Redesigning a minibinder against an archaeal peptidase A2 protein

The target was a peptidase A2 domain-containing protein from Candidatus Altarchaeota.

Target sequence, possibly a single domain: MALTVRYKKGPKRVYRPYIEVVLCNEDKSKKVACLLDSGADTSFIPRAFAEYLNLNLSAEPEESKGVMGTFETVLSHMTIIVPKARPRIILPVVPVRVPVEDKFDPMFLIGRNGFFDKFEITFREHKREVKLKIVPKRAY

Starting minibinder sequence: MEDYIIILYLSESMSKSERKEYLRKLIRFVKALIKKGIDFSNVKVISDDKDVRKMADKDPEKLLEFLEKLFKKIQ

Backbone model:
């Protein structure tokens, strides 16, 4: 099973590998474009969005380092649905970092843990395309 | 015929507290699917666990029982 998506123009008019997903928890959901970010260990969403989804944000804050410096995040989990895949793909429990407070423009990042490790991902920069193929893990 | 693929991996490296929370969320997810009456004949489950693959394709209530059993084993 494979899905190919075209890059989309990001906030600075640069084409980037965004993927349209539905982020959900319980009975709350919202469709968003998230950047596929191989440089991020864990997915990241804004605090206000995590509160809308009613994510469990009771974990102990931890320092996180990013391009903009050090800030505090809490670890939570959410469901990610890839609605344009046929069949639709559901990742029921994906770890996500949520900032203690929103300091910058909202960022929606999909990181390696719980997402990248479920797929073979091919970035075709010259065509502005990214391809996702499910790869089941096997024990050797 | 299948409408959905659900990816369930149980072998991820986690602390005991992280694994408890992970399993709690999986259990809630499966309960929600059962409550919504989702027909699991339209669902394909991909997992690294043999029992999960077998149960989830045919019997979501047995999958739920299995996950709850695993959750209770964590101290």
């Amino acid at each position: 099973m494979a899905l190919t998506v075209r890059y989309k123009k990001g906030p600075k008019r640069v084409y980037r590998p965004y993927i349209e997903v539905v982020l959900c928890n319980e009975d709350k959901s919202k469709k968003v474009a998230c950047l596929l970010d191989s440089g991020a260990d864990t997915s990241f969403i804004p605090r206000a969005f995590a509160e809308y989804l009613n994510l469990n944000l009771s974990a102990e804050p931890e320092e996180s380092k990013g391009v903009m410096g050090t800030f505090e995040t809490v670890l939570s989990h959410m469901t990610i649905i890839v609605p344009k895949a046929r069949p639709r793909i559901i990742l029921p429990v994906v770890p996500v970092r949520v900032p203690v407070e929103d300091k910058f423009d909202p960022m929606f990042l999909i990181g390696r843990n719980g997402f990248f490790d479920k797929f073979e991902i091919t970035f075709r920069e010259h065509k502005r395309e990214v391809k996702l193929k499910i790869v089941p893990k096997r024990a050797y | 015929m299948e409408d959905y693929i659900i990816i369930l991996y149980l072998s991820e490296s986690m602390s005991k507290s992280e694994r408890k929370e992970y399993l709690r969320k999986l259990i809630r997810f499966v309960k929600a699917l059962i409550k919504k009456g989702i027909d699991f004949s339209n669902v394909k489950v991909i997992s690294d666990d043999k029992d999960v693959r077998k149960m989830a394709d045919k019997d979501p209530e047995k999958l739920l029982e299995f996950l709850e059993k695993l959750f209770k084993k964590i101290q």

Every structure and every verdict on binding here came from prediction, and none was measured.

The first variant made four substitutions in the binder, Tyr4Glu, Ile5Trp, Ile7Gln and Phe29Met, and was predicted to diminish binding sharply. In the starting design, Ile5 and Ile7 paired the binder's first strand with target Arg88 and Ile90 through backbone hydrogen bonds. The Ile7 side chain lay among target Ile89, Leu91, Lys118 and Ile134, while binder Tyr4 and Phe29 both covered target Ile90. The variant could not be placed reliably on the target. Adding charge, polarity and bulk to this largely hydrophobic seam probably spoiled the fit, though no single substitution could be blamed.

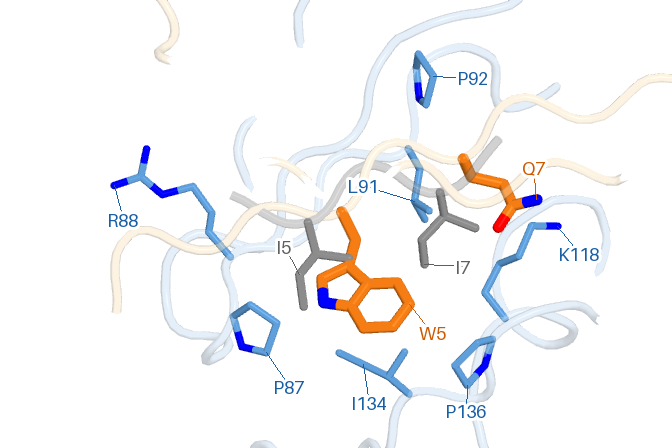
Binder Ile5Trp and Ile7Gln, with old side chains in gray, new ones in orange, and target residues including Pro87, Leu91, Lys118 and Ile134 in blue. These views use one predicted model apiece and draw its polar contacts as dashes; only those that persist from model to model count as bonds in the text.

The starting design therefore remained the parent, the best design so far and the basis for the next variant. Combining Asp3Gln, Ile6Met, Tyr22Val and Phe29His was also predicted to diminish binding greatly. Binder Ile6 and Phe29 had rested against target Ile90 and Pro92, binder Tyr22 had covered target Val93, and binder Asp3 had made a backbone hydrogen bond to target Arg88. No dependable arrangement of the complex emerged. Replacing two aromatic rings with a small valine and a more polar histidine may have left that nonpolar ridge poorly covered.

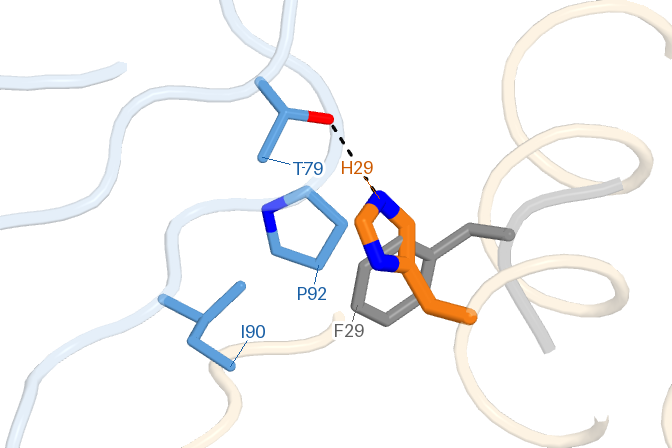
Binder Phe29His beside target Thr79, Ile90 and Pro92.

Ile6Tyr, on its own, was predicted to diminish binding severely. The parent's isoleucine sat in the middle of the pairing strand, against target Ile90 and Pro92, and with tyrosine there the binder's position became uncertain. A reasonable inference was that this site had no room for a long ring tipped with a hydroxyl group.

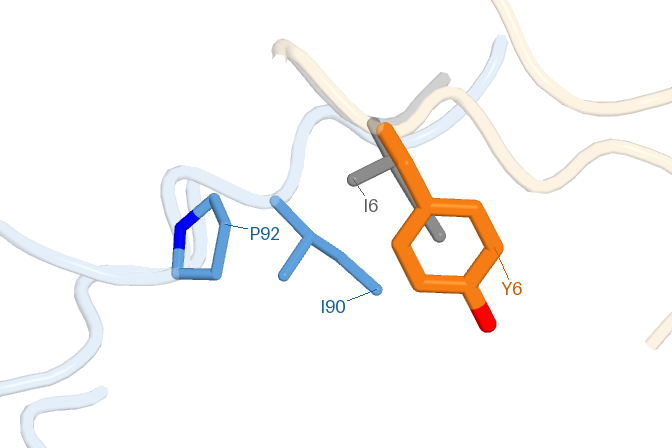
Binder Ile6Tyr with target Ile90 and Pro92.

Two residues along the same strand, Leu8Phe was predicted to boost binding. Both side chains touched target Pro92, but a flat aromatic face often stacks well on a proline ring, which may explain the gain. Elsewhere, binder Tyr9 picked up a contact with target Asp117, and binder Ile46 lost one with target Ile134. The Phe8 variant became the parent.

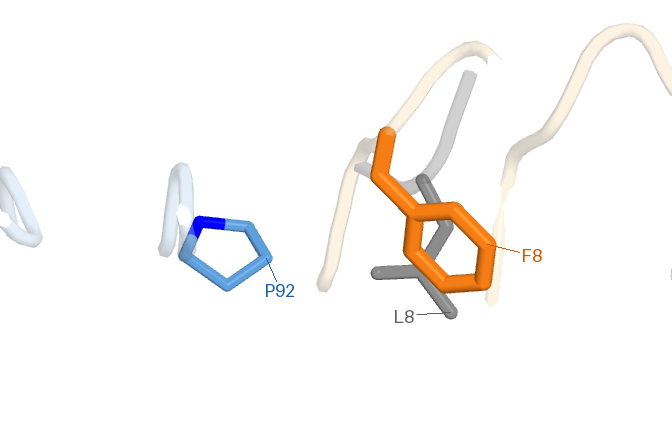
Binder Leu8Phe next to target Pro92.

Ile5Tyr was predicted to leave binding about the same. This strand residue kept its backbone hydrogen bonds to target Arg88 and Ile90 and its contact with target Pro87, while trading target Met1 for Ile134. The position apparently tolerated a ring as long as the strands stayed paired. With nothing gained, the parent kept Ile5.

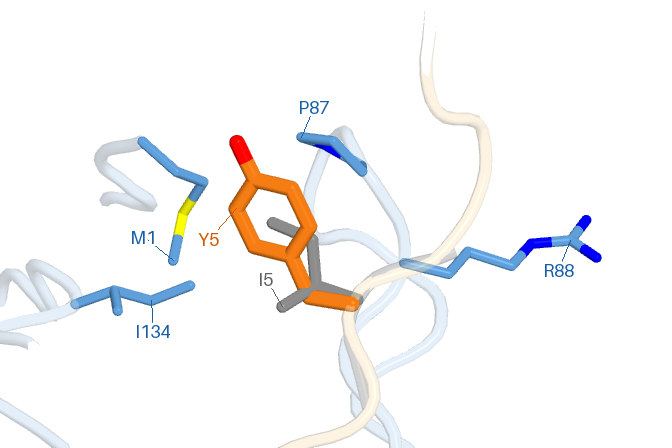
Binder Ile5Tyr among target Met1, Pro87, Arg88 and Ile134.

In the loop after that strand, Ser11Pro was predicted to diminish binding. Serine had only grazed target Lys137, and proline made no lasting contact. The neighboring binder Glu12 lost its salt bridge to target Lys118, though it also escaped the like charge of target Asp117. Proline restricts the backbone, so it may have bent the loop unfavorably. It was not kept.

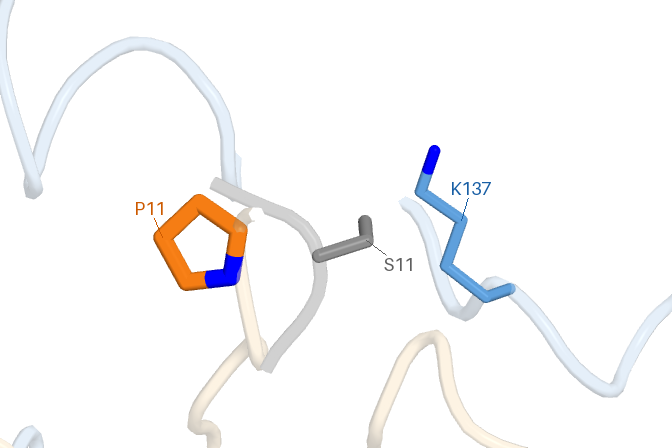
Binder Ser11Pro near target Lys137.

The next variant paired Ser11Asp with Lys25Met and was predicted to boost binding. On the binder's first helix, Lys25 had hydrogen-bonded to target Asn25 and touched target Val93. Methionine gave up that bond and lay against target His77 and Val93, plausibly a better setting for an uncharged, flexible side chain. Binder Asp11 had no consistent partner, although the two effects could not be separated. The salt bridge from binder Glu12 to target Lys118 disappeared again, suggesting that it was dispensable. Both substitutions passed into the parent.

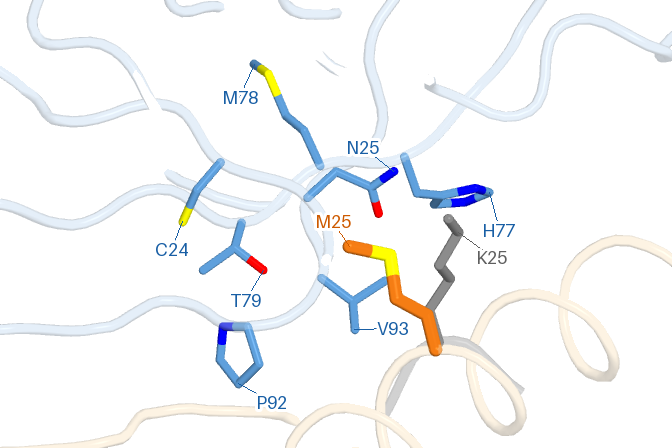
Binder Lys25Met with target residues including Asn25, His77, Met78 and Val93.

Together, Ser41Tyr and Val52Ile were predicted to diminish binding, and the parent stood. Neither binder position, one in a loop and one in the second helix, engaged the target before or after. The contacts did not explain this result.

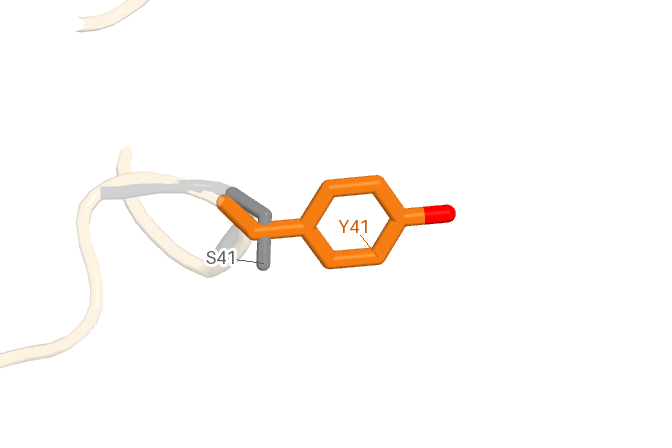
Binder Ser41Tyr, with no target residue close enough to be drawn.

A variant carrying Glu2Pro, Phe29Val, Val52Ile and Lys54His was predicted to boost binding. Near the binder's amino terminus, Pro2 settled against target Pro87, which glutamate had only brushed. In the first helix, the smaller Val29 kept target Pro92 but no longer reached Ile90. Binder residues 52 and 54, in the second helix, stayed out of the interface.

Other contacts shifted too. Binder Phe8 reached target Val93, binder Tyr22 met target His77, and binder Arg28 formed a hydrogen bond with target Asn25. Binder Leu26 lost target Val93, and binder Glu12 was no longer close to target Asp117. Perhaps the smaller residue at 29 let the helix settle differently, but the credit belonged to the group, and all four substitutions were carried forward.

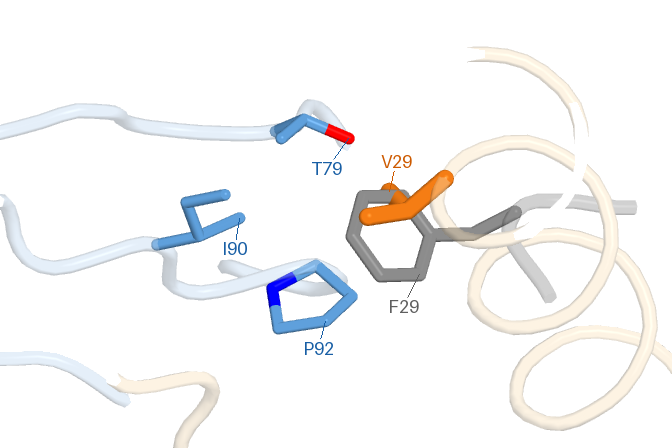
Binder Phe29Val beside target Thr79, Ile90 and Pro92.

Against this new parent, Asp3Glu, Phe8Leu, Tyr9Arg and Arg28Gln were predicted to diminish binding greatly. Binder Glu3 preserved the backbone bond to target Arg88, but Leu8 held only target Pro92 and let go of Val93. In the binder's loop, Tyr9 had lain along target Lys118 and Lys137 and hydrogen-bonded to the latter's backbone. Arginine gained a salt bridge to target Asp117, but lost Lys137 and put a positive charge beside target Lys118. Binder Gln28 lost both the hydrogen bond to target Asn25 and a salt bridge to target Glu26. One new charge pair seemingly could not repay so many losses, and the variant was dropped.

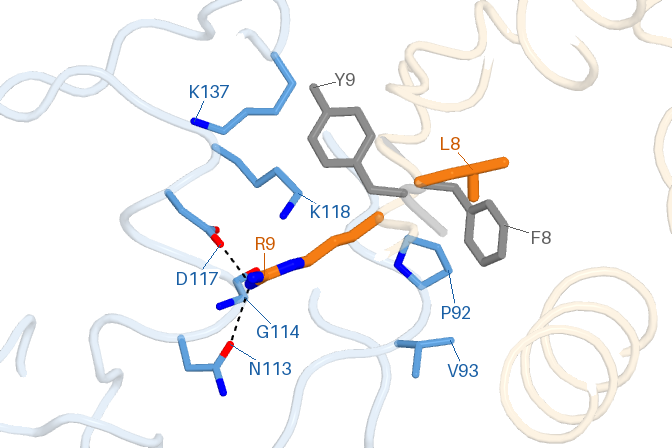
Binder Tyr9Arg and Phe8Leu with target residues including Pro92, Val93, Asp117, Lys118 and Lys137.

The combination of Met1Lys, Tyr4Phe, Ile7Leu and Met25Gln was predicted to diminish binding and was set aside. The strand substitutions looked conservative: binder Phe4 still touched target Arg88 and Ile90, and Leu7 kept isoleucine's partners while adding target Ile89. However, binder Lys1 lost target Pro87, and Gln25 retained only target Val93, where methionine had also reached His77 and Met78. Exchanging two methionines for polar residues was a plausible cause, though it was not isolated.

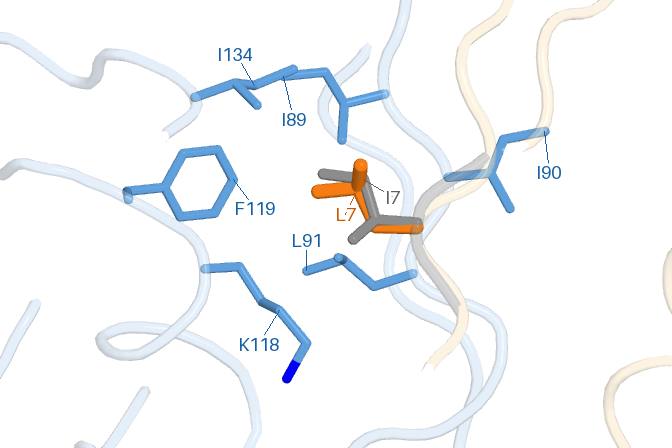
Binder Ile7Leu among target residues including Ile89, Leu91, Lys118 and Ile134.

Two substitutions in the first helix, Leu26Thr and Ala32Arg, were predicted to diminish binding. Threonine still touched target Pro92, and arginine hydrogen-bonded to the backbone of target Glu26, where alanine had had no partner. Yet binder Phe8 came away from target Pro92, and binder Arg28 lost its bond to target Asn25. The smaller, more polar threonine may have supported the surrounding hydrophobic cluster less well. The parent was unchanged.

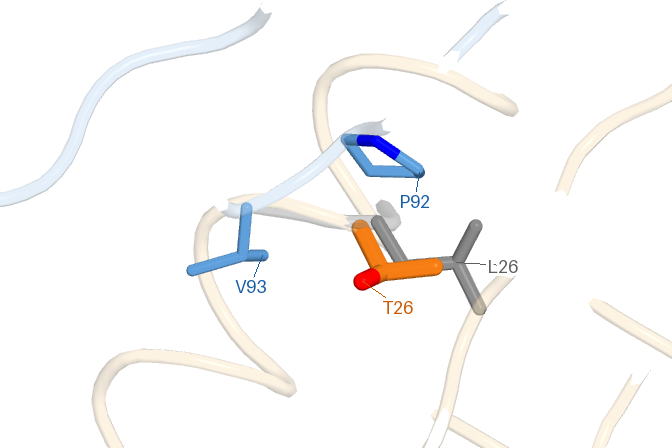
Binder Leu26Thr with target Pro92 and Val93.

Paired instead with Ala56Lys, Leu26Thr was predicted to diminish binding sharply. Binder residue 56, in the second helix, made no regular target contact in either form. Thr26 again kept target Pro92, and binder Val29 gained target Thr79, but binder Phe8 lost target Val93. Both Thr26 variants had thus disturbed Phe8, hinting that leucine helped to position the ring. The contacts did not account for the larger drop here, and neither substitution was adopted.

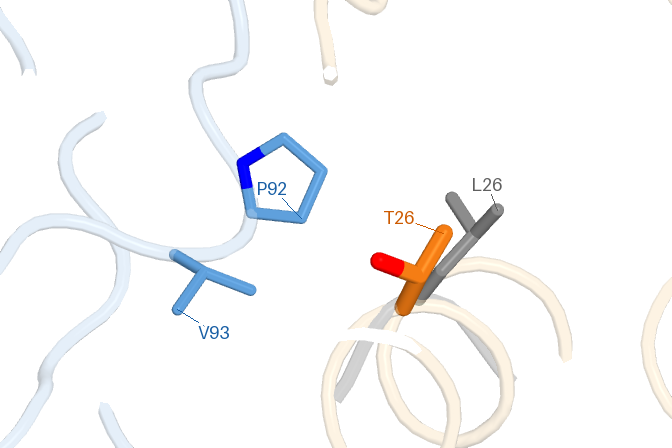
Binder Leu26Thr in the variant with Ala56Lys, beside target Pro92 and Val93.

Ala32Arg alone was predicted to make little difference to binding. Unlike alanine, the arginine skimmed target Glu26, Asp27 and Ser29. Binder Ile5 gained target Met1, while binder Arg28 again lost its bond to target Asn25. This neutral result pointed to Leu26Thr as the likelier liability in their earlier pairing. The parent retained Ala32.

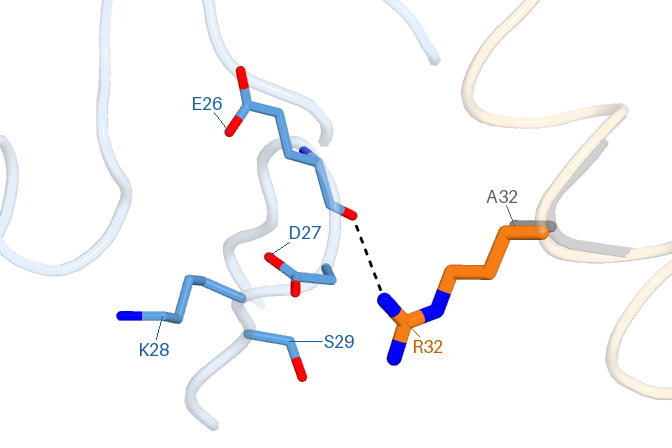
Binder Ala32Arg near target Glu26, Asp27, Lys28 and Ser29.

In a binder loop, Asp49Pro was predicted to diminish binding severely and was not kept. Neither residue held a contact with the target, yet binder Phe8 lost target Val93, binder Tyr22 lost target His77, and binder Arg28 lost its bond to target Asn25. The effect was presumably indirect, with proline distorting the loop and altering how the binder presented its strand and helix.

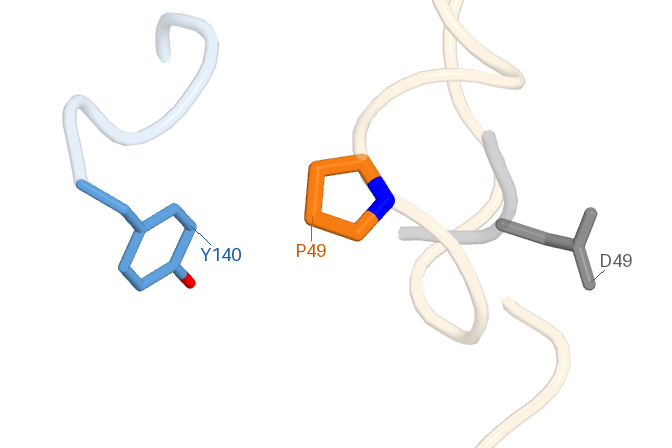
Binder Asp49Pro, with the old binder laid onto the new pose and target Tyr140 drawn.

Tyr4Phe, Phe8Ile, Leu33Phe and Asp48Ser together were predicted to diminish binding greatly. Binder Phe4 kept target Arg88 and Ile90, and Phe33, in the first helix, touched target Ile90 as leucine had. But binder Ile8 scarcely reached target Pro92 and lost Val93, and loop residue Ser48 stayed against target Lys137 without aspartate's salt bridge. Packing also lapsed between binder Tyr22 and target His77, and between binder Arg28 and target Glu26. The missing ring at 8 and charge at 48 were likely contributors, although neither substitution was tested alone.

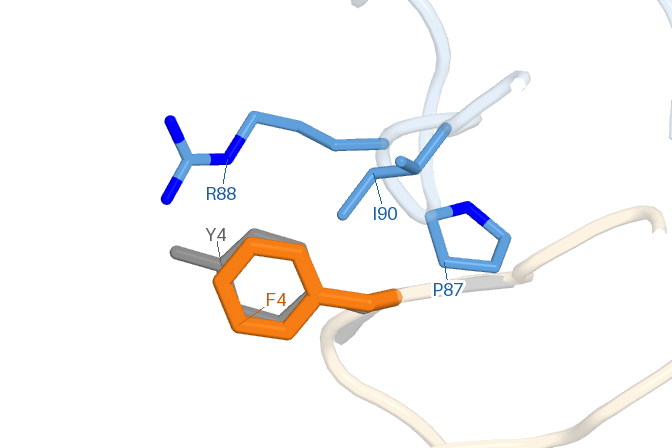
Binder Tyr4Phe with target Pro87, Arg88 and Ile90.

The parent therefore stood as the best design overall. It carried Glu2Pro, Leu8Phe, Ser11Asp, Lys25Met, Phe29Val, Val52Ile and Lys54His, which together were predicted to boost binding greatly over the start, with a confidently modelled interface.

Final sequence: MPDYIIIFYLDESMSKSERKEYLRMLIRVVKALIKKGIDFSNVKVISDDKDIRHMADKDPEKLLEFLEKLFKKIQ

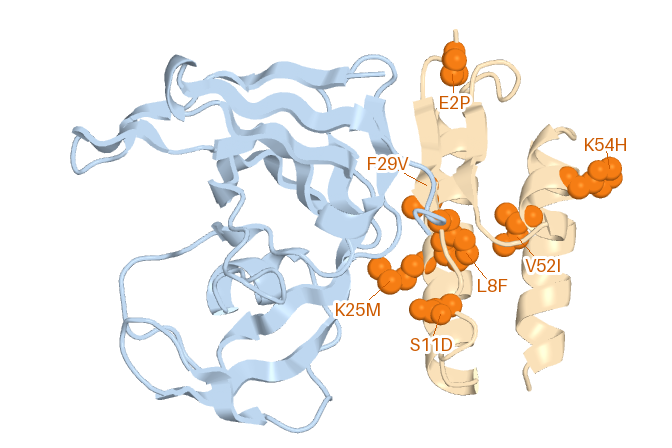
The whole final complex, with the target in pale blue, the binder in pale orange, and side chains that differ from the start as orange spheres.

For this target, the predictions favored a binder strand whose residues 3, 5 and 7 paired with the backbone of target Arg88 and Ile90, surrounded by hydrophobic side chains. Isoleucine suited binder positions 6 and 7, position 5 accepted isoleucine or tyrosine, and Tyr4 lay over target Arg88 and Ile90. The clearest single gain was an aromatic ring at binder position 8, against target Pro92. From the first helix, Tyr22, Met25, Leu26, Val29 and Leu33 covered the target patch around His77, Ile90, Pro92 and Val93, while binder Met1 and Pro2 capped target Pro87.

At the rim, the favored design placed binder Tyr9 along target Lys118 and Lys137, a positive Arg28 against target Glu26, and a negative Asp48 against target Lys137, though support for these came only from combined substitutions. The predictions argued against tyrosine at binder position 6, proline at loop positions 11 and 49, and, less directly, polar replacements within the hydrophobic patch, particularly threonine at 26.